Sequence changes in a nanobody designed against the ATP synthase epsilon chain

The target is the epsilon chain of ATP synthase from Wigglesworthia glossinidia brevipalpis, a subunit of the enzyme's central stalk. The site considered here consists mainly of β-strands and their adjoining loops, with a small contribution from a helix.

Target sequence: MNNKFYQLTVISAENFIFSNLVKKSNITGSEGNLGILPGHAPLITKIKPGLIHIISSKNIEEYIYLSGGILEINSNVVTVLADTAIRGKEIDEKKAIESKKNAEELILKSKERHEYIRAVIELSKAIAKLRVCKLSNK

Starting nanobody sequence: QLQLVESGGGLVQAGGSMRLSCAASGSISSDPMGWHRQAPGKQRELVAAIGRRRIYYDDSVKGRFTISRDNTKNTVYLQMNSLKVEDTAVYYCARVARRGSRLRIYWGQGTQVTVSS

Structure prediction before any mutation:
């Protein structure tokens, strides 16, 4: 019998960030949205800097910043493995604004392809953090 | 090859105590590690986890269970006190570690914990 909920766990390289029953979640990144409902087909995919929007079994909404990583869905268990994951209420907005500015400057000053690519990735991460701050404070 | 071996499970009366161990084949250093459990017919759930700076407990076990680690033995422990029949499950150890450039979660085989009334 299909459940109304599934187990969602969000893990970073250093900590477990979220683990609970949820009704649905949505992972949003530069490449679009992925909605996850109970009974979702098995999936393993890479995710880029962005966020996950969570609606818990108790109808509590939360936004979590994801630096990128791996999403795994199997048998009503969903695991997000991210290098960095930060709950929206814990994000330091001033630091994220500074990171955005620094990344923009590096993009302009980069003389090598690897420096440019790294700076673009850092910009994406900063933008995602700022978006999560905005959504979490509505 | 990363391997995790759980031990310490068995039969215990309600109100009793039990300690689970999870031995890793290599250094666990500061890798996030945790204990999950799965009762028959139910979804696997995170019970306790230990990371670099944080320890997590599910609300159902707070105050009764304690997770700890000994890096010199590459072992994570779950001390379970005041056990309830509802704690009956297979307990799995989990470790988050990098393989190449990607994070992976590694699972043990599980150890059965049965709490009788």
């Amino acid at each position: 019998m299909n459940n109304k909920f599934y187990q969602l766990t969000v893990i970073s390289a250093e900590n477990f960030i979220f683990s609970n029953l949820v009704k649905k979640s949505n992972i949003t990144g530069s490449e679009g949205n992925l909605g996850i409902l109970p009974g979702h087909a098995p999936l393993i995919t890479k995710i880029k800097p962005g966020l996950i929007h969570i609606i818990s079994s108790k109808n509590i909404e939360e936004y979590i910043y994801l630096s990128g990583g791996i999403l795994e869905i199997n048998s009503n268990v969903v695991t997000v493995l991210a290098d960095t994951a930060i709950r929206g209420k814990e994000i330091d907005e001033k630091k994220a604004i500074e990171s955005k500015k620094n990344a923009e400057e590096l993009i302009l000053k980069s003389k090598e392809r690897h420096e440019y690519i790294r700076a673009v990735i850092e910009l994406s991460k900063a933008i995602a953090k700022l978006r999560v701050c905005k959504l979490s404070n509505k | 090859q990363l391997q995790l071996v759980e031990s310490g499970g068995g039969l215990v009366q309600a109100g009793g105590s039990m300690r689970l161990s999870c031995a890793a084949s290599g250094s666990i250093s500061s890798d996030p590690m945790g204990w999950h459990r799965q009762a028959p017919g139910k979804q696997r759930e995170l019970v306790a986890a230990i990371g670099r700076r944080r320890i997590y407990y599910d609300d159902s076990v707070k105050g009764r269970f304690t997770i700890s680690r000994d890096n010199t033995k590459n072992t994570v422990y779950l001390q379970m006190n005041s056990l309830k029949v509802e704690d009956t499950a297979v307990y799995y150890c989990a470790r988050v570690a990098r393989r190449g450039s990607r994070l992976r979660i590694y699972w043990g085989q599980g150890t059965q914990v049965t709490v009788s009334s």

Residues are numbered sequentially along each chain, not by an antibody scheme. All structures and binding effects described here, however plausible, are computed and have not been measured. The starting nanobody, which has no reliably modelled position on the target, is the first baseline, and each variant is compared with the baseline from which it is made.

(1) Gly51His, in CDR2 of the binder, is predicted to bind worse. The change puts an imidazole ring where there was no side chain, but neither design is placed reliably enough for contacts to explain the result. Gly51 stays.

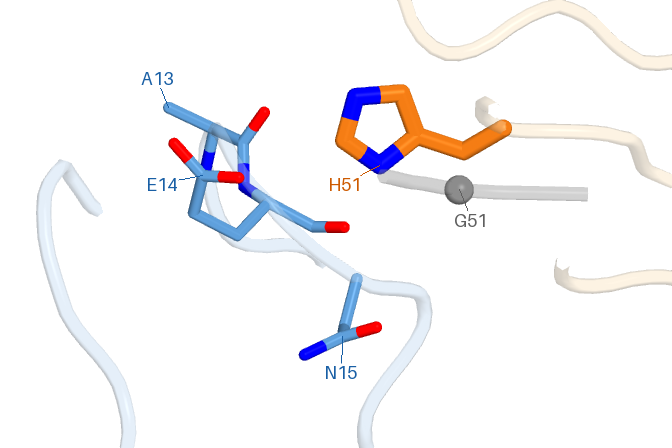
Gly51His, with the old residue in gray, the new side chain in orange and target residues Ala13, Glu14 and Asn15 in blue. Throughout, dashed lines are the polar contacts of just the one model drawn; the text counts only contacts that most of the models share.

(2) With Arg52His, at the next CDR2 position, predicted affinity decreases. A long, positively charged side chain gives way to a shorter, mostly neutral ring. The binding geometry is uncertain both before and after, so no particular interaction can be held responsible, and the change is dropped.

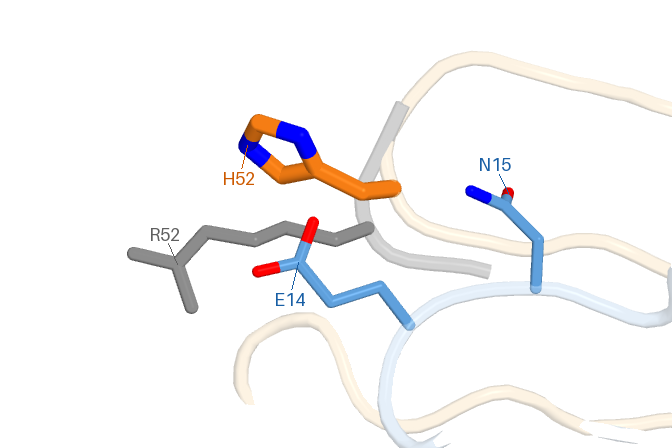
Arg52His, shown with target residues Glu14 and Asn15.

(3) The CDR1 change Pro32Val lowers predicted affinity. Valine frees the backbone from the constraint of the proline ring, but without a well-defined complex for either design the cause remains open. The starting sequence is still the baseline.

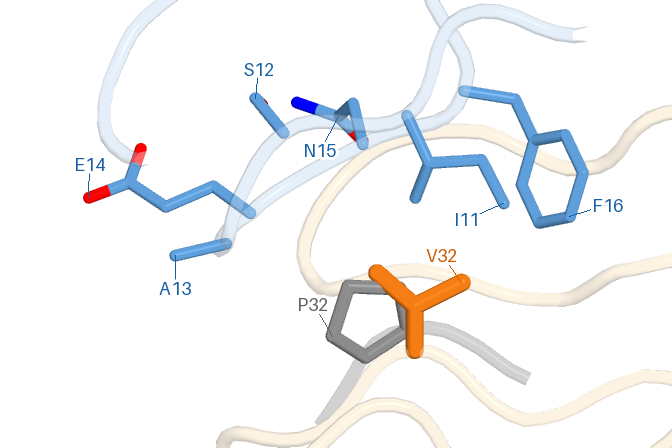
Pro32Val, shown with the target segment from Ile11 to Phe16.

(4) Arg52Lys, in CDR2, is predicted to bind better. The nanobody now takes up a defined position, in which Lys52 lies against target Glu14 and forms a salt bridge with it. The backbones of these residues are hydrogen-bonded, and a further backbone hydrogen bond links Lys52 to target Asn15. Since arginine is also positive, charge alone cannot explain the gain; the slimmer tip of lysine may fit this loop more easily than a guanidinium group or a histidine ring. This variant becomes the baseline.

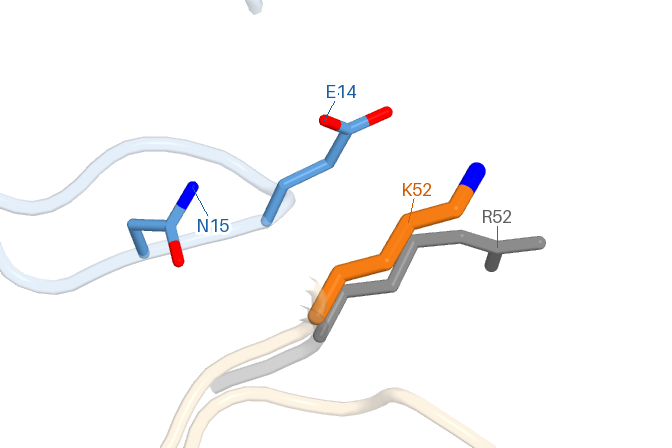
Arg52Lys, shown with target residues Glu14 and Asn15.

(5) Predicted affinity increases slightly with Ile105Met, in CDR3. Isoleucine rests against target Ile11 and Leu81, whereas methionine keeps Ile11 and exchanges Leu81 for Phe16. A flexible, unbranched chain may follow this hydrophobic surface a little more closely. Elsewhere, binder Arg102 comes near target Lys46, a potentially repulsive pairing of like charges. Met105 is carried forward.

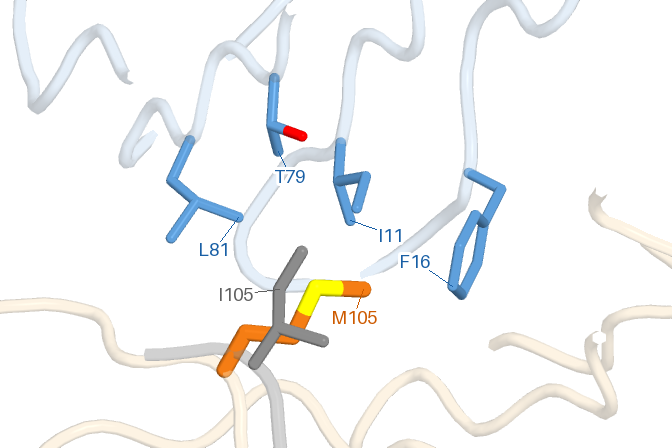
Ile105Met, shown with target residues Ile11, Phe16, Thr79 and Leu81.

(6) Ala49Trp, in CDR2, is predicted to bind far worse. The alanine methyl group sits against target Phe16 in the baseline, and with tryptophan the nanobody no longer has a dependable placement. The likely reason is that an indole cannot fit where the target's ring approaches so closely. Ala49 is retained.

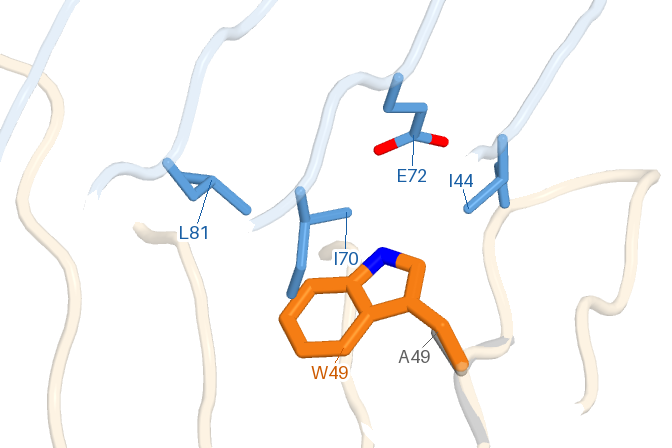
Ala49Trp, with the old binder overlaid on the new pose and target residues Ile44, Ile70, Glu72 and Leu81 drawn.

(7) For Met105Asn, in CDR3, predicted affinity decreases. Methionine contacts target Ile11 and Phe16, while the asparagine variant yields no well-defined complex. A short polar amide is presumably a poor partner for a nonpolar patch that accepts both isoleucine and methionine. The baseline keeps Met105.

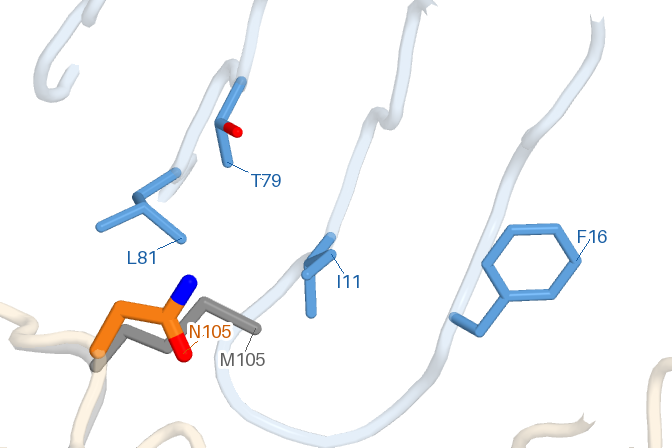
Met105Asn, shown with target residues Ile11, Phe16, Thr79 and Leu81.

(8) The CDR2 change Gly51Thr causes a large decrease in predicted affinity. Glycine only grazes target Glu14 and Asn15, yet replacing it leaves the binding geometry unresolved. Threonine may crowd the target loop, or disfavor a backbone conformation that positions the neighboring binder residue Lys52. The change is not kept.

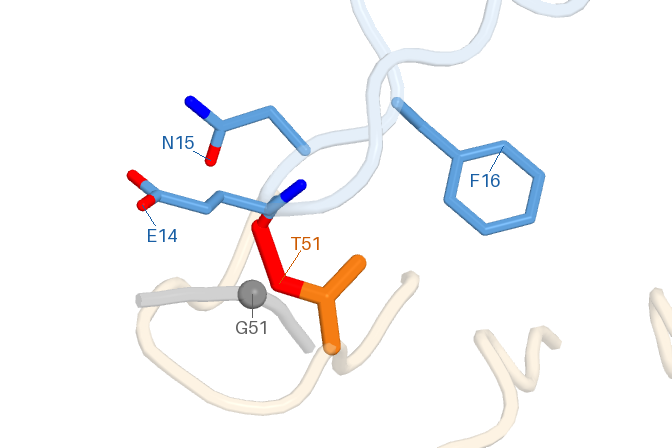
Gly51Thr, shown with target residues Glu14, Asn15 and Phe16.

(9) With Pro32Thr, in CDR1, the nanobody is predicted to bind much worse. Proline nestles against the target loop along Ala13, Glu14, Asn15 and Phe16, whereas the threonine variant cannot be placed with any certainty. Nonpolar valine is also unfavorable in variant 3, which suggests that the shape and rigidity of the ring matter beyond its hydrophobicity. Pro32 stays.

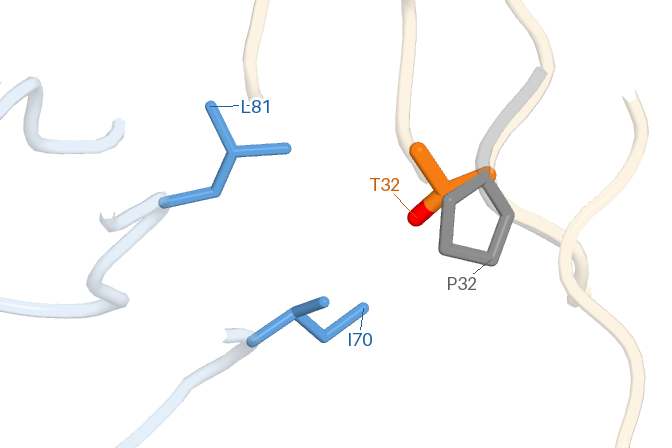
Pro32Thr, with the old binder overlaid on the new pose and target residues Ile70 and Leu81 drawn.

(10) Arg53Thr, in CDR2, increases predicted affinity. Arginine forms a salt bridge with target Glu14 and a backbone hydrogen bond to Asn15. Threonine gives up the salt bridge, keeps the backbone bond and adds a hydrogen bond to Asn15. Because binder Lys52 already pairs with Glu14, a short hydroxyl-bearing side chain may be worth more here than another long, mobile cation. Thr53 enters the baseline.

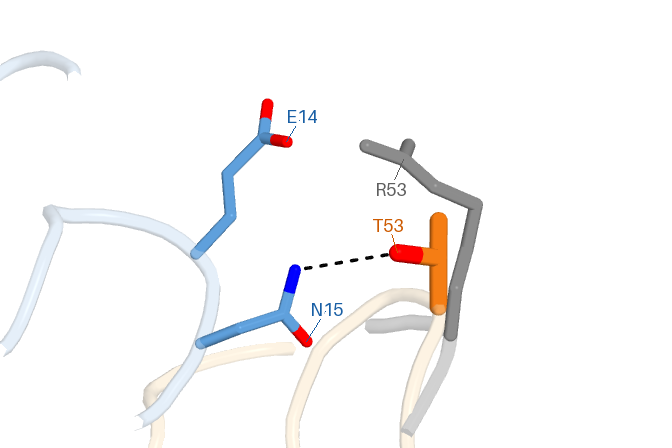
Arg53Thr, shown with target residues Glu14 and Asn15.

(11) Gly51Tyr, in CDR2, is predicted to bind far worse. The glancing contact of glycine with target Glu14 and Asn15 gives way to an ill-defined complex. Histidine, threonine and tyrosine differ widely in chemistry and are all unfavorable, pointing to a need for the small size or backbone freedom of glycine. The baseline is unchanged.

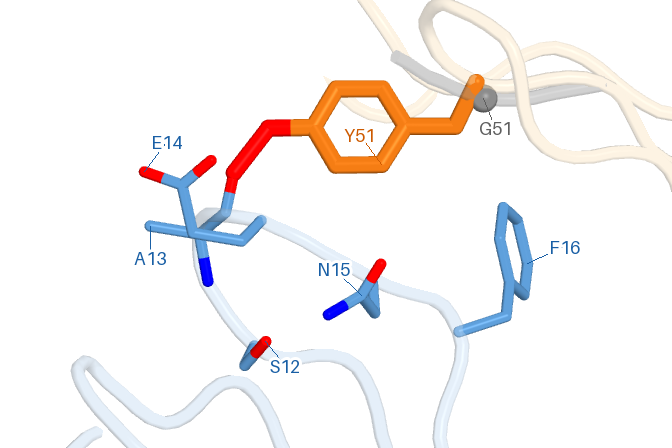
Gly51Tyr, with the old binder overlaid on the new pose and target residues Ser12 to Phe16 drawn.

(12) With Ala49Ile, in CDR2, predicted affinity decreases sharply. Alanine touches target Phe16, and although isoleucine is ordinarily a good partner for an aromatic ring, this variant has no reliable orientation on the target. Together with variant 6, the result suggests that space is limiting here, so that added hydrophobic bulk does harm. Ala49 remains.

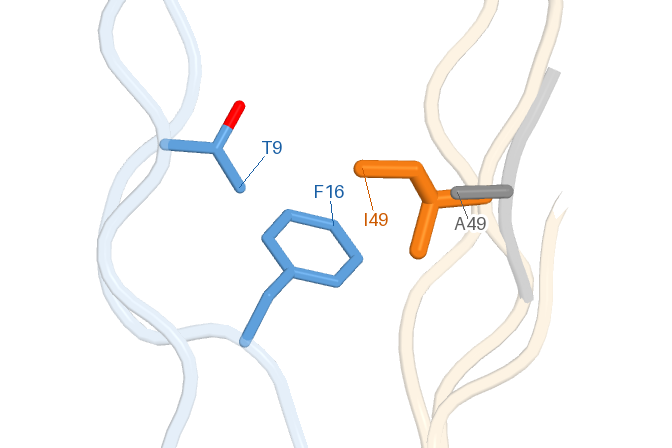
Ala49Ile, with the old binder overlaid on the new pose and target residues Thr9 and Phe16 drawn.

(13) Pro32Met in CDR1, combined with Lys52Asp and Arg54Ala in CDR2, leaves predicted affinity about the same. In the baseline, Pro32 and Lys52 engage the target's Ala13–Phe16 loop, while Arg54 lies against target Asn15, makes a backbone hydrogen bond to it and forms a salt bridge with Glu90. The variant docks differently: Met32 meets target Ile44, Ile70 and Glu72, Asp52 just brushes Glu72 and Asn74, and Ala54 rests on Pro42, Leu43 and Ile44. Removing the positive partners of Glu14 and Glu90 plausibly encourages the move, although no single change is isolated. The similar outcome thus belongs to another binding mode and does not show that the original interface tolerates these residues. None of the changes is carried forward.

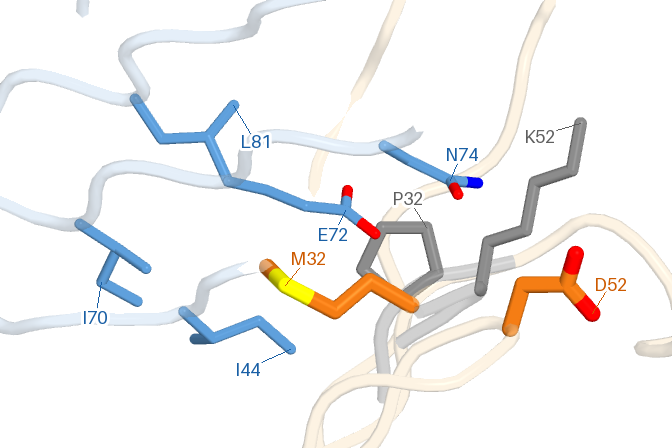
Pro32Met and Lys52Asp, with the old binder overlaid on the new pose and target residues Ile44, Ile70, Glu72, Asn74 and Leu81 drawn.

(14) A variant combining Tyr56Met in CDR2 with Ala97Val and Arg102Ile in CDR3 is predicted to bind far better. Tyr56 makes only marginal contact with target Ser19, whereas Met56 lies along Phe16, Ile17 and Phe18, a hydrophobic stretch suited to a pliable nonpolar chain. Neither alanine nor valine at position 97 contacts the target consistently, so any effect there is probably indirect. Both arginine and isoleucine at position 102 lean on target Ile70, but isoleucine does so without bringing a charge to a nonpolar partner. Position 56 shows the clearest difference in contacts, yet the gain cannot be assigned to any one change. All three join the baseline.

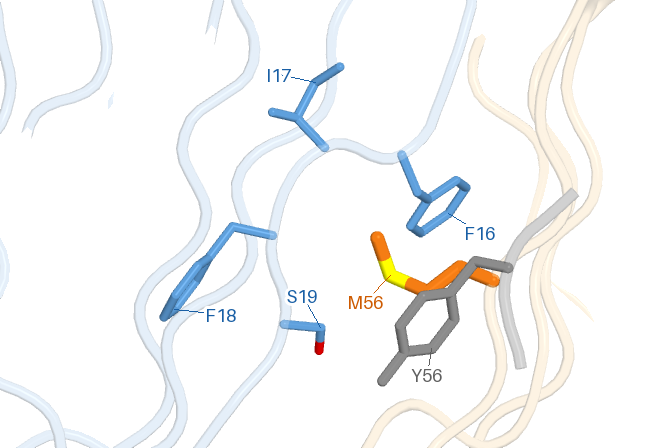
Tyr56Met, shown with target residues Phe16, Ile17, Phe18 and Ser19.

(15) Met56Leu, in CDR2, is predicted to bind about as well as the baseline. Leucine keeps contact with target Phe16 and Phe18 but not Ile17. Elsewhere, binder Gln43 gains a hydrogen bond to the backbone of target Asn76 and binder Val96 reaches Phe16, while binder Pro32 loses touch with Ile11. These small shifts may offset one another, and either medium-sized nonpolar side chain appears acceptable. Met56 is retained.

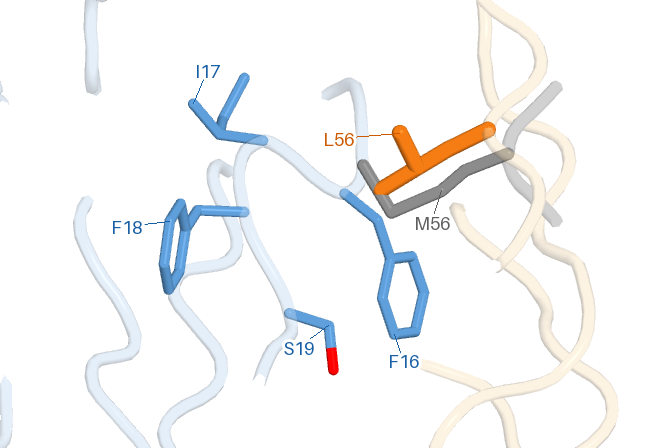
Met56Leu, shown with target residues Phe16, Ile17, Phe18 and Ser19.

The best design overall is variant 14, which carries Arg52Lys, Arg53Thr, Tyr56Met, Ala97Val, Arg102Ile and Ile105Met. It is predicted to bind far better than the starting nanobody, and its modelled interface is well defined.

Final nanobody sequence: QLQLVESGGGLVQAGGSMRLSCAASGSISSDPMGWHRQAPGKQRELVAAIGKTRIMYDDSVKGRFTISRDNTKNTVYLQMNSLKVEDTAVYYCARVVRRGSILRMYWGQGTQVTVSS

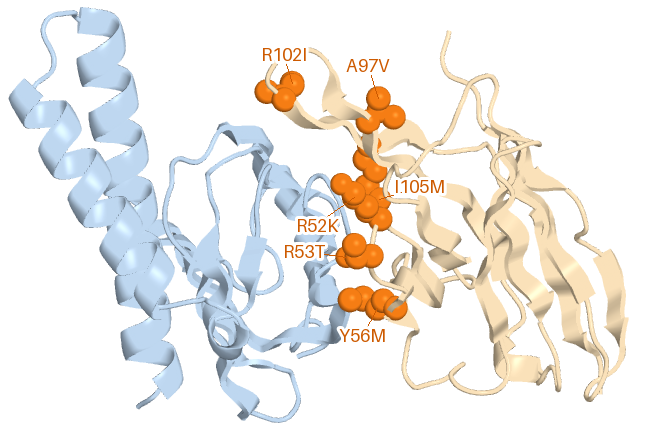
The final complex, with the target in pale blue, the binder in pale orange and side chains that differ from the start as orange spheres.

The predictions favor a binder that holds the target's Ala13–Phe16 loop through polar contacts and covers the adjacent strands with nonpolar side chains. CDR2 supplies the polar part: lysine at position 52 pairs with target Glu14, threonine at 53 hydrogen-bonds to Asn15, and arginine at 54 reaches Glu90, each supported by backbone hydrogen bonding to the loop. Target Phe16 is the hydrophobic center, surrounded by binder Pro32, Ala49, Met56 and Met105 and the framework residues His36 and Leu46. Methionine or leucine suits position 56, and methionine is slightly preferred to isoleucine at 105. In CDR3, Val96, Ile102 and Leu103 together extend the nonpolar cover over target Ile11, Ala13, Ile70, Leu81 and Ala82, and Arg98 forms a salt bridge with Asp83, although none of these positions is tested alone.

Within this binding mode, the predictions argue against adding a side chain at binder position 51, placing a bulky residue at 49, exchanging Pro32 for a β-branched residue or putting a short polar group at 105. They favor small or rigid residues where the target loop comes closest, and medium-sized hydrophobic ones over the neighboring strands.